Designing a nanobody against MraZ

The target is the transcriptional regulator MraZ, or a domain of it: MQTDYFERKLDDKRRLTIPAELRAEFASGVVLTRGFGKYLHLYPQQIWDREVESALTGSILDERVADLNVKFRRGKTASALDQKQGRVTIEQHLLDYAGIDREVVAVRAGEYFRLIAAENAE

The starting binder is a nanobody: DVQLVESGGGLVQPGGSLRLSCAASESISRIVFLAWYRQGPGEQRELVAVIMVLGETMYADSVKGRFTISRDNAKNMVYLLMSNLRPEDTAVYYCNRLNGGPWGQGTQVTVSS

A model of the two together, with the target as the first chain:
């Protein structure tokens, strides 16, 4: 069974605790990006490299690829998952972008997650 | 590699509509970016629309408001609904992963009075 949804409260150092059953997916690292709306994308590093980074590598003559590069790389952070507690820090500028204060809902989108402020989750 | 086969092209008058289909040989549920491209006579292939796995979309300015990309992960299908077609939309249309390859045969769309 695959975890498709979880809810967490960020700690006072802006850290998100990843559910234990998902930590293997994030063992190689965690990538956080802005979403297309008021939410974030949360990727396992391996998925980011394989599915996103490779897809965004291409001719800059295509304005749509250039726009996607700006969208996904502006404010992107990459970090390691805390091995003992399974936590990842979300930088303040990303929290501000998504309107997230303390309570976060994560919804699976294939091999990545959408992170949404709990008050905006539907 | 997933194989993607385009269909649904044809001859249509200006202002008309067409729906293009793209059938995948394998599950598309894990493919983050799927896209439609087009190539007109003597032109470079250009990106027309992109859709992410949860339905987030982006469109070239020339088709925004007229074209709608969608995906049906359960049926392994990608669609491009084209409305209010113009002669400059005439092209061979291709479905692929974003910045992927190889290309299929495409499907010809011709908009002519």

The site on MraZ spans helices, strands and loops. The helices present nonpolar V52, A55, L68 and F72 among charged residues such as E51, R64 and K71. The strands supply H41, A109, Y112 and R114, and the loops add F36, Y39 and E111. Residues are numbered sequentially along each chain, rather than by an antibody scheme.

All structures and binding changes here come from computer predictions, not from measurements. Each trial alters the baseline, the best design so far, and is compared with it.

Problem 1. What does I31L+L54W do, with one change in the binder's CDR1 and one in CDR2?

Solution. Computed binding goes down, and the baseline stays. Binder I31 has no steady contact with MraZ, while L54 rests against target A109 and R114. The variant cannot be placed with confidence, so its contacts are unknown. Tryptophan may be too bulky beside the target strands, though the trial does not separate it from I31L.

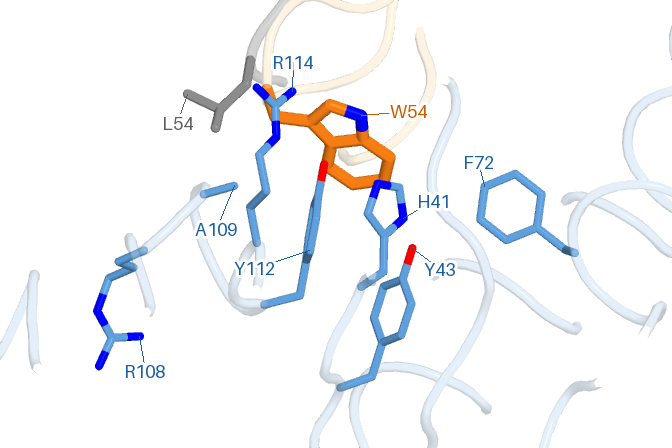
L54W laid onto the earlier design's pose near target A109, Y112 and R114, with the old side chain gray, the new one orange and target residues blue. Dashes in these pictures mark polar contacts in a single prediction; the text follows the consensus of the predictions, so the two can differ.

Problem 2. How does the binder fare with V53T+N99F, in CDR2 and CDR3?

Solution. The pair lowers computed binding and is dropped. Binder V53 lies against target A109 and Y112, and N99 hydrogen bonds to the backbone of target A55 and T57. Threonine puts a hydroxyl into a nonpolar contact, and a phenylalanine side chain cannot make those bonds. Either could be costly, but no reliable pose emerges to show which.

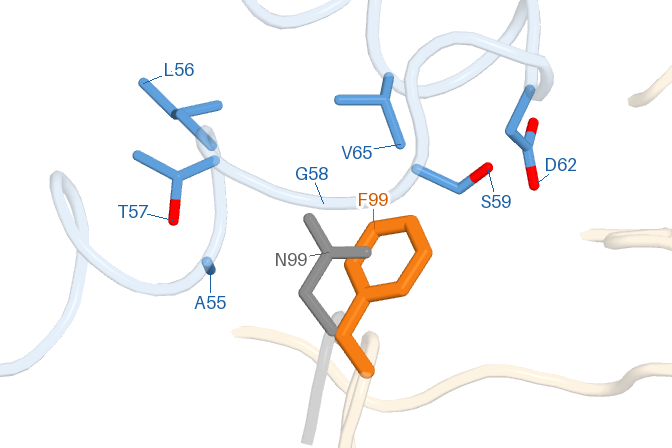
N99F with target A55, L56 and T57.

Problem 3. What follows from E56S+Y59E, both in CDR2?

Solution. Computed binding falls, so neither change is kept. Binder E56 hydrogen bonds to target Y39 and H41 and forms a salt bridge with R114, whereas Y59 only grazes target R64. The variant's placement is uncertain. Removing the well-connected carboxylate seems the likelier cause, since serine is short and uncharged.

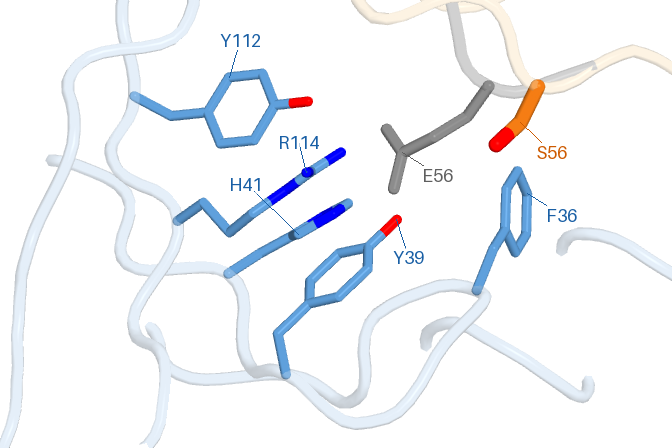
E56S with target Y39, H41 and R114.

Problem 4. Where does I31Y+V32T, in CDR1, leave the design?

Solution. Computed binding goes down and the starting design remains the baseline. Binder I31 has no lasting target contact, but V32 sits against target E51 and Y112. Threonine has valine's shape with more polarity, which may suit the tyrosine ring less well. Without a trustworthy pose, an effect of the large Y31 is also possible.

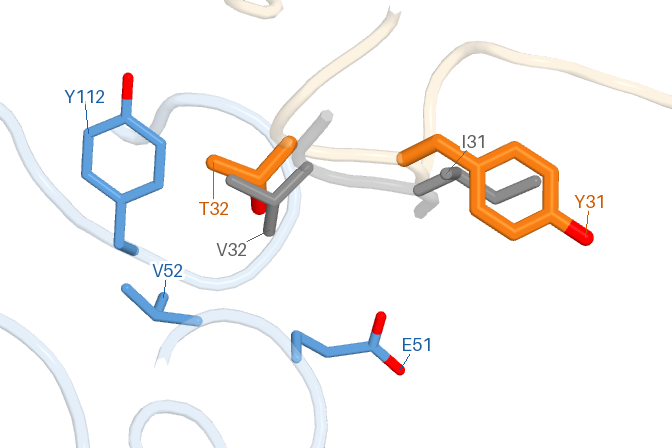
V32T+I31Y with target E51, V52 and Y112.

Problem 5. What does N99F do alone?

Solution. It lowers computed binding and is discarded. The prediction again finds no dependable arrangement, and here one change is responsible. The asparagine's hydrogen bonds to the backbone of target A55 and T57 suggest that this position needs a small polar group. N99F could also account for trial 2, leaving the effect of V53T unknown.

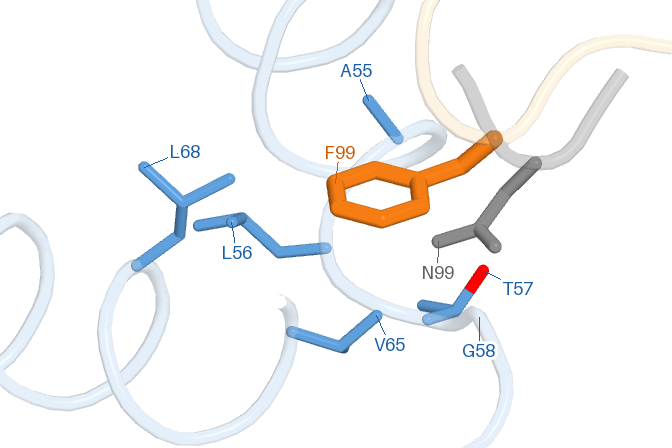
N99F with target A55, T57 and V65.

Problem 6. What is the effect of V32I+V53Y, in CDR1 and CDR2?

Solution. Computed binding goes up, and both changes enter the baseline. Binder I32 keeps valine's contacts with target E51 and Y112 while offering more nonpolar surface. Binder Y53 still meets target A109 but now lies against G110 instead of Y112. A flat ring can cover such small residues well, so fuller packing is a plausible explanation, though the credit belongs to the pair.

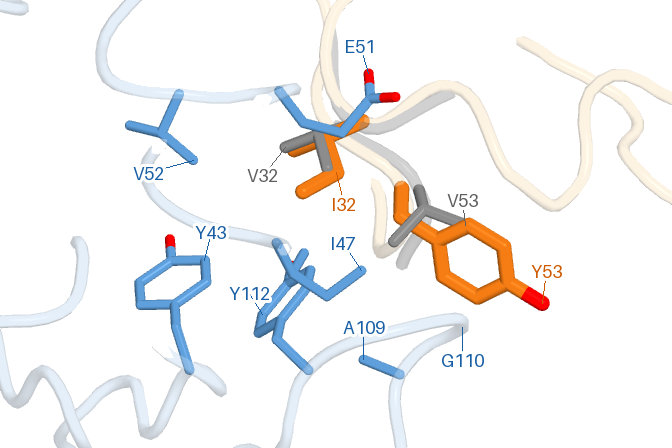
V32I+V53Y with target E51, A109, G110 and Y112.

Problem 7. How does the design respond to M52Q+M58I in CDR2?

Solution. Computed binding drops sharply, and the pair is rejected. Binder M52 nestles among target F36, H41, F72 and Y112, and M58 touches target F36, D67 and L68. No convincing pose is found for the variant. Glutamine would put a polar amide in an aromatic pocket, and branched isoleucine lacks methionine's flexible reach, so either may spoil the fit.

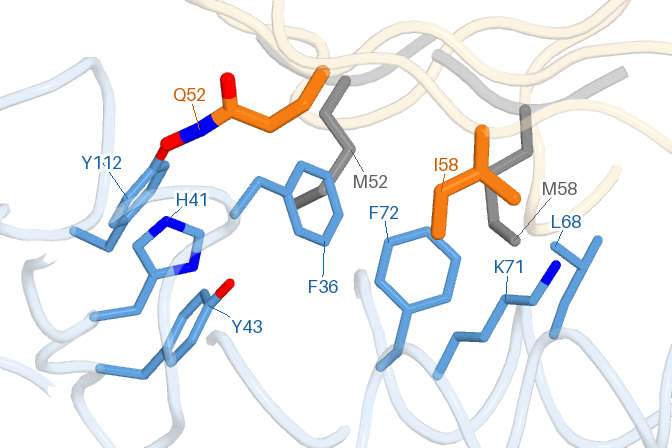
M52Q+M58I with target F36, H41, L68, F72 and Y112.

Problem 8. What happens with E56F+N99L, in CDR2 and CDR3?

Solution. The baseline holds, because computed binding goes down. Binder F56 touches target F36 and L68 but gives up the bonds to Y39, H41 and R114. Binder L99 leans on target S54 and A55, without the hydrogen bond N99 makes to S54 in this baseline. Binder M58 also shifts from target F36, D67 and L68 to R64. The added nonpolar contact apparently fails to repay these losses.

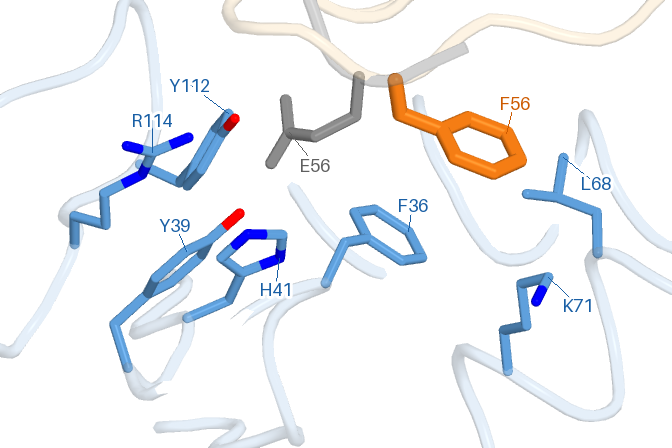
E56F with target F36, Y39, H41, L68 and R114.

Problem 9. What comes of Y53R+M58R in CDR2?

Solution. Computed binding goes down steeply, and the baseline is unchanged. The contacts of binder Y53 with target A109 and G110, and of M58 with target F36, D67 and L68, give way to an unresolved pose. Both changes put a positive charge where an uncharged side chain packs. R58 might also be repelled by nearby target R64 and K71, despite the acidic D67.

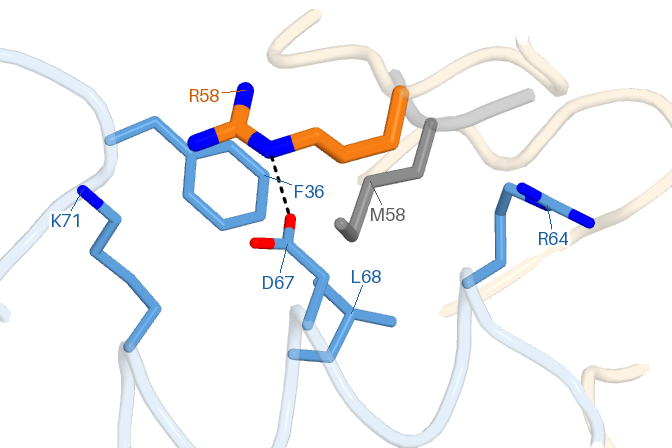
M58R with target F36, R64, D67, L68 and K71.

Problem 10. What does E56D, a side chain shorter by one carbon, do in CDR2?

Solution. Computed binding rises, and D56 is carried forward. It keeps the hydrogen bonds to target Y39 and H41 and the salt bridge with R114, and now packs against Y39 as well as F36. Binder M58 trades target F36 for K71. Unlike serine or phenylalanine, aspartate preserves the charge, and it may hold the same partners with less flexibility to give up.

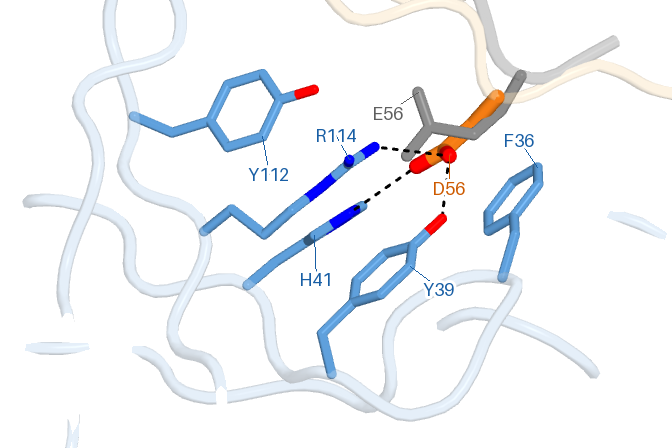
E56D with target F36, Y39, H41 and R114.

Problem 11. How does R97N+N99F in CDR3 turn out?

Solution. There is a large fall in computed binding, and neither change stays. In the baseline, binder R97 forms a salt bridge with target E51 and N99 hydrogen bonds to target S54. The replacements cannot reproduce those bonds, and the variant has no well-defined placement. Since N99F is unfavorable alone in trial 5, the cost of R97N remains unclear.

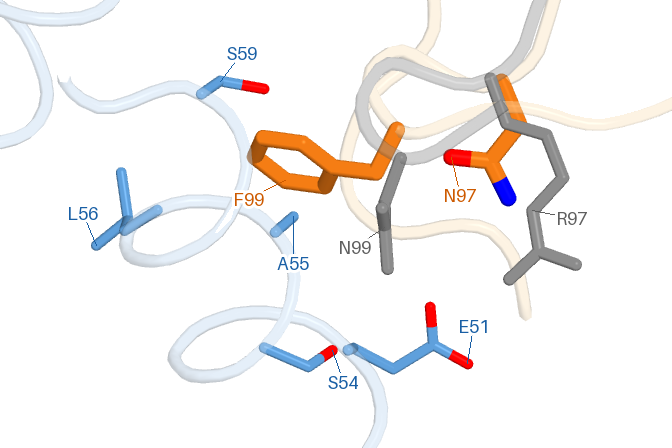
R97N+N99F with target E51, S54 and A55.

Problem 12. What results from L54G+T57Y in CDR2?

Solution. Computed binding goes up, making this the new baseline. Leucine's packing against target A109 and R114 is replaced by hydrogen bonds from the backbone of binder G54 to target Y112 and R114. Binder position 57 only brushes target F36, before and after. Glycine may let the loop approach more closely, which fits the tryptophan result, although T57Y could contribute indirectly.

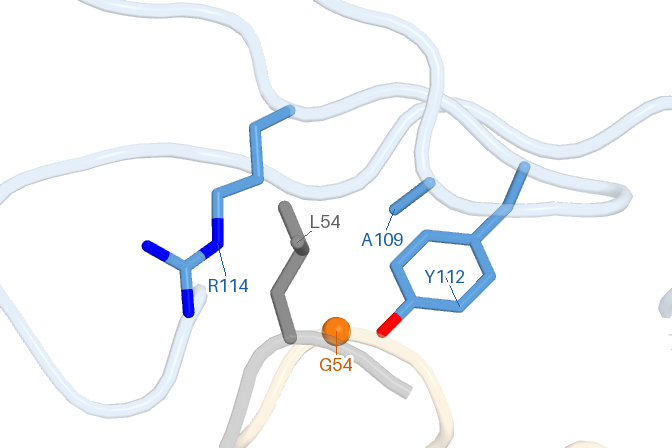
L54G with target A109, Y112 and R114.

Problem 13. What do F33L+L98M, in CDR1 and CDR3, do together?

Solution. They raise computed binding, and both are adopted. Binder L33 keeps phenylalanine's contact with target F72 but loses V52 and A55. Binder M98 keeps target A55 and reaches L68, while N99 gains a hydrogen bond to the backbone of target R50. The smaller residue at 33 may make room for the longer one at 98, but neither is tested alone.

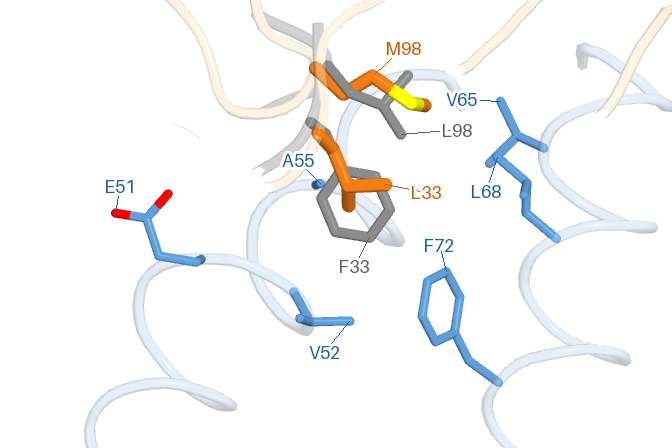
F33L+L98M with target V52, A55, L68 and F72.

Problem 14. What is the outcome of D56S+N99T, in CDR2 and CDR3?

Solution. Computed binding falls a long way, so the pair is set aside. Binder S56 still bonds to target Y39 but loses the bonds to H41, R114 and the F36 backbone. Binder T99 touches target E51 and A55, yet lacks asparagine's hydrogen bonds to E51, S54 and the R50 backbone. The backbone bond to target Y112 also moves from binder G54 to Y53. A hydroxyl seems a poor substitute for groups that engage several partners at once.

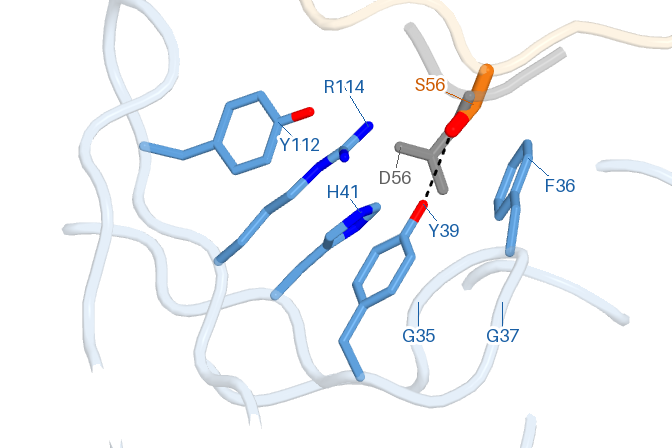
D56S with target F36, Y39, H41 and R114.

Problem 15. How does the binder do with G54K+M98S, in CDR2 and CDR3?

Solution. Computed binding is much lower, and the baseline stands. Binder K54 keeps the backbone bond to target R114 but not to Y112, and brings a positive charge near that arginine. Binder S98 scarcely reaches target A55 and loses L68. Some contacts appear elsewhere, including binder D56 with target Y112, but binder R30, E46 and L47 lose links to target E111, R64 and D62, respectively. Such scattered effects suggest that the whole nanobody shifts.

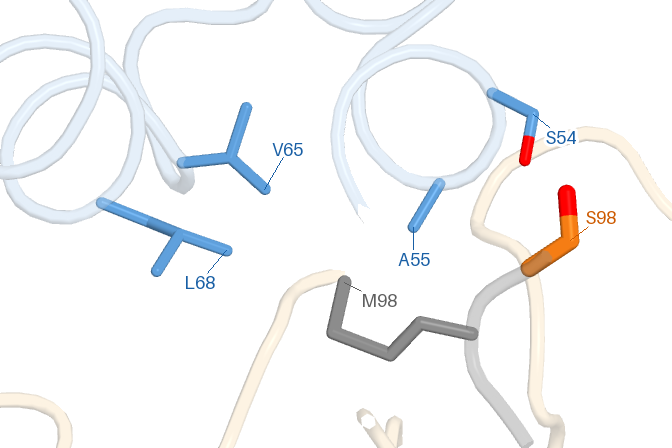
M98S with target A55, V65 and L68.

Problem 16. What happens with L33N+M98Y, in CDR1 and CDR3?

Solution. Computed binding goes down heavily, and the changes are not retained. Binder L33 rests on target F72, and M98 on target A55 and L68, whereas the variant cannot be positioned reliably. Asparagine is probably too polar for this patch, and tyrosine may be too broad and rigid, but their effects cannot be separated.

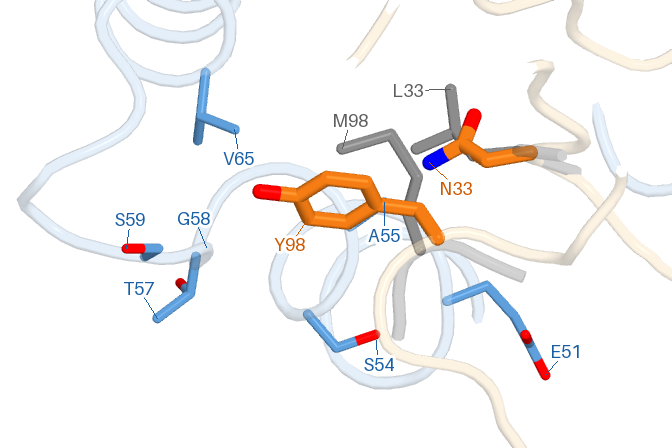
L33N+M98Y with target A55, S54 and V65.

The best design overall comes from trial 13 and carries V32I+F33L+V53Y+L54G+E56D+T57Y+L98M. Its computed binding is far above that of the start, and its interface is predicted with confidence.

Its sequence is: DVQLVESGGGLVQPGGSLRLSCAASESISRIILLAWYRQGPGEQRELVAVIMYGGDYMYADSVKGRFTISRDNAKNMVYLLMSNLRPEDTAVYYCNRMNGGPWGQGTQVTVSS

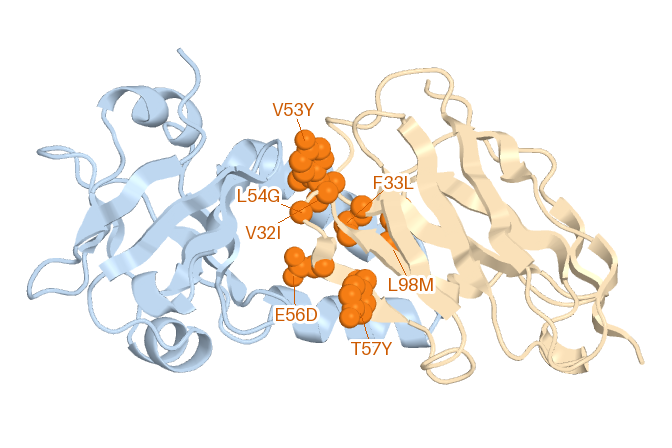
The whole final complex, with the target pale blue, the binder pale orange and the side chains that differ from the start as orange spheres.

Against MraZ, the predictions favor nonpolar packing flanked by precise polar contacts. Binder M52 fills the aromatic pocket of target F36, H41, F72 and Y112, while L33, M58 and M98 cover the helical surface around target F72, L68 and A55. Isoleucine at binder 32 suits target Y112, and tyrosine at 53 suits target A109 and G110. Most of these preferences rest on paired changes and are therefore tentative.

The clearest evidence supports a short acid at binder 56, facing target Y39, H41 and R114, and asparagine over phenylalanine at 99, beside target E51 and S54. Glycine at binder 54 appears to help the backbone bond to the target strands. Salt bridges from binder R30, E46 and R97 to target E111, R64 and E51, respectively, complete the modelled interface. The predictions disfavor removing the charge at 56, replacing the amide at 99, placing a large side chain at 54, and putting polar or positive groups into the nonpolar contacts.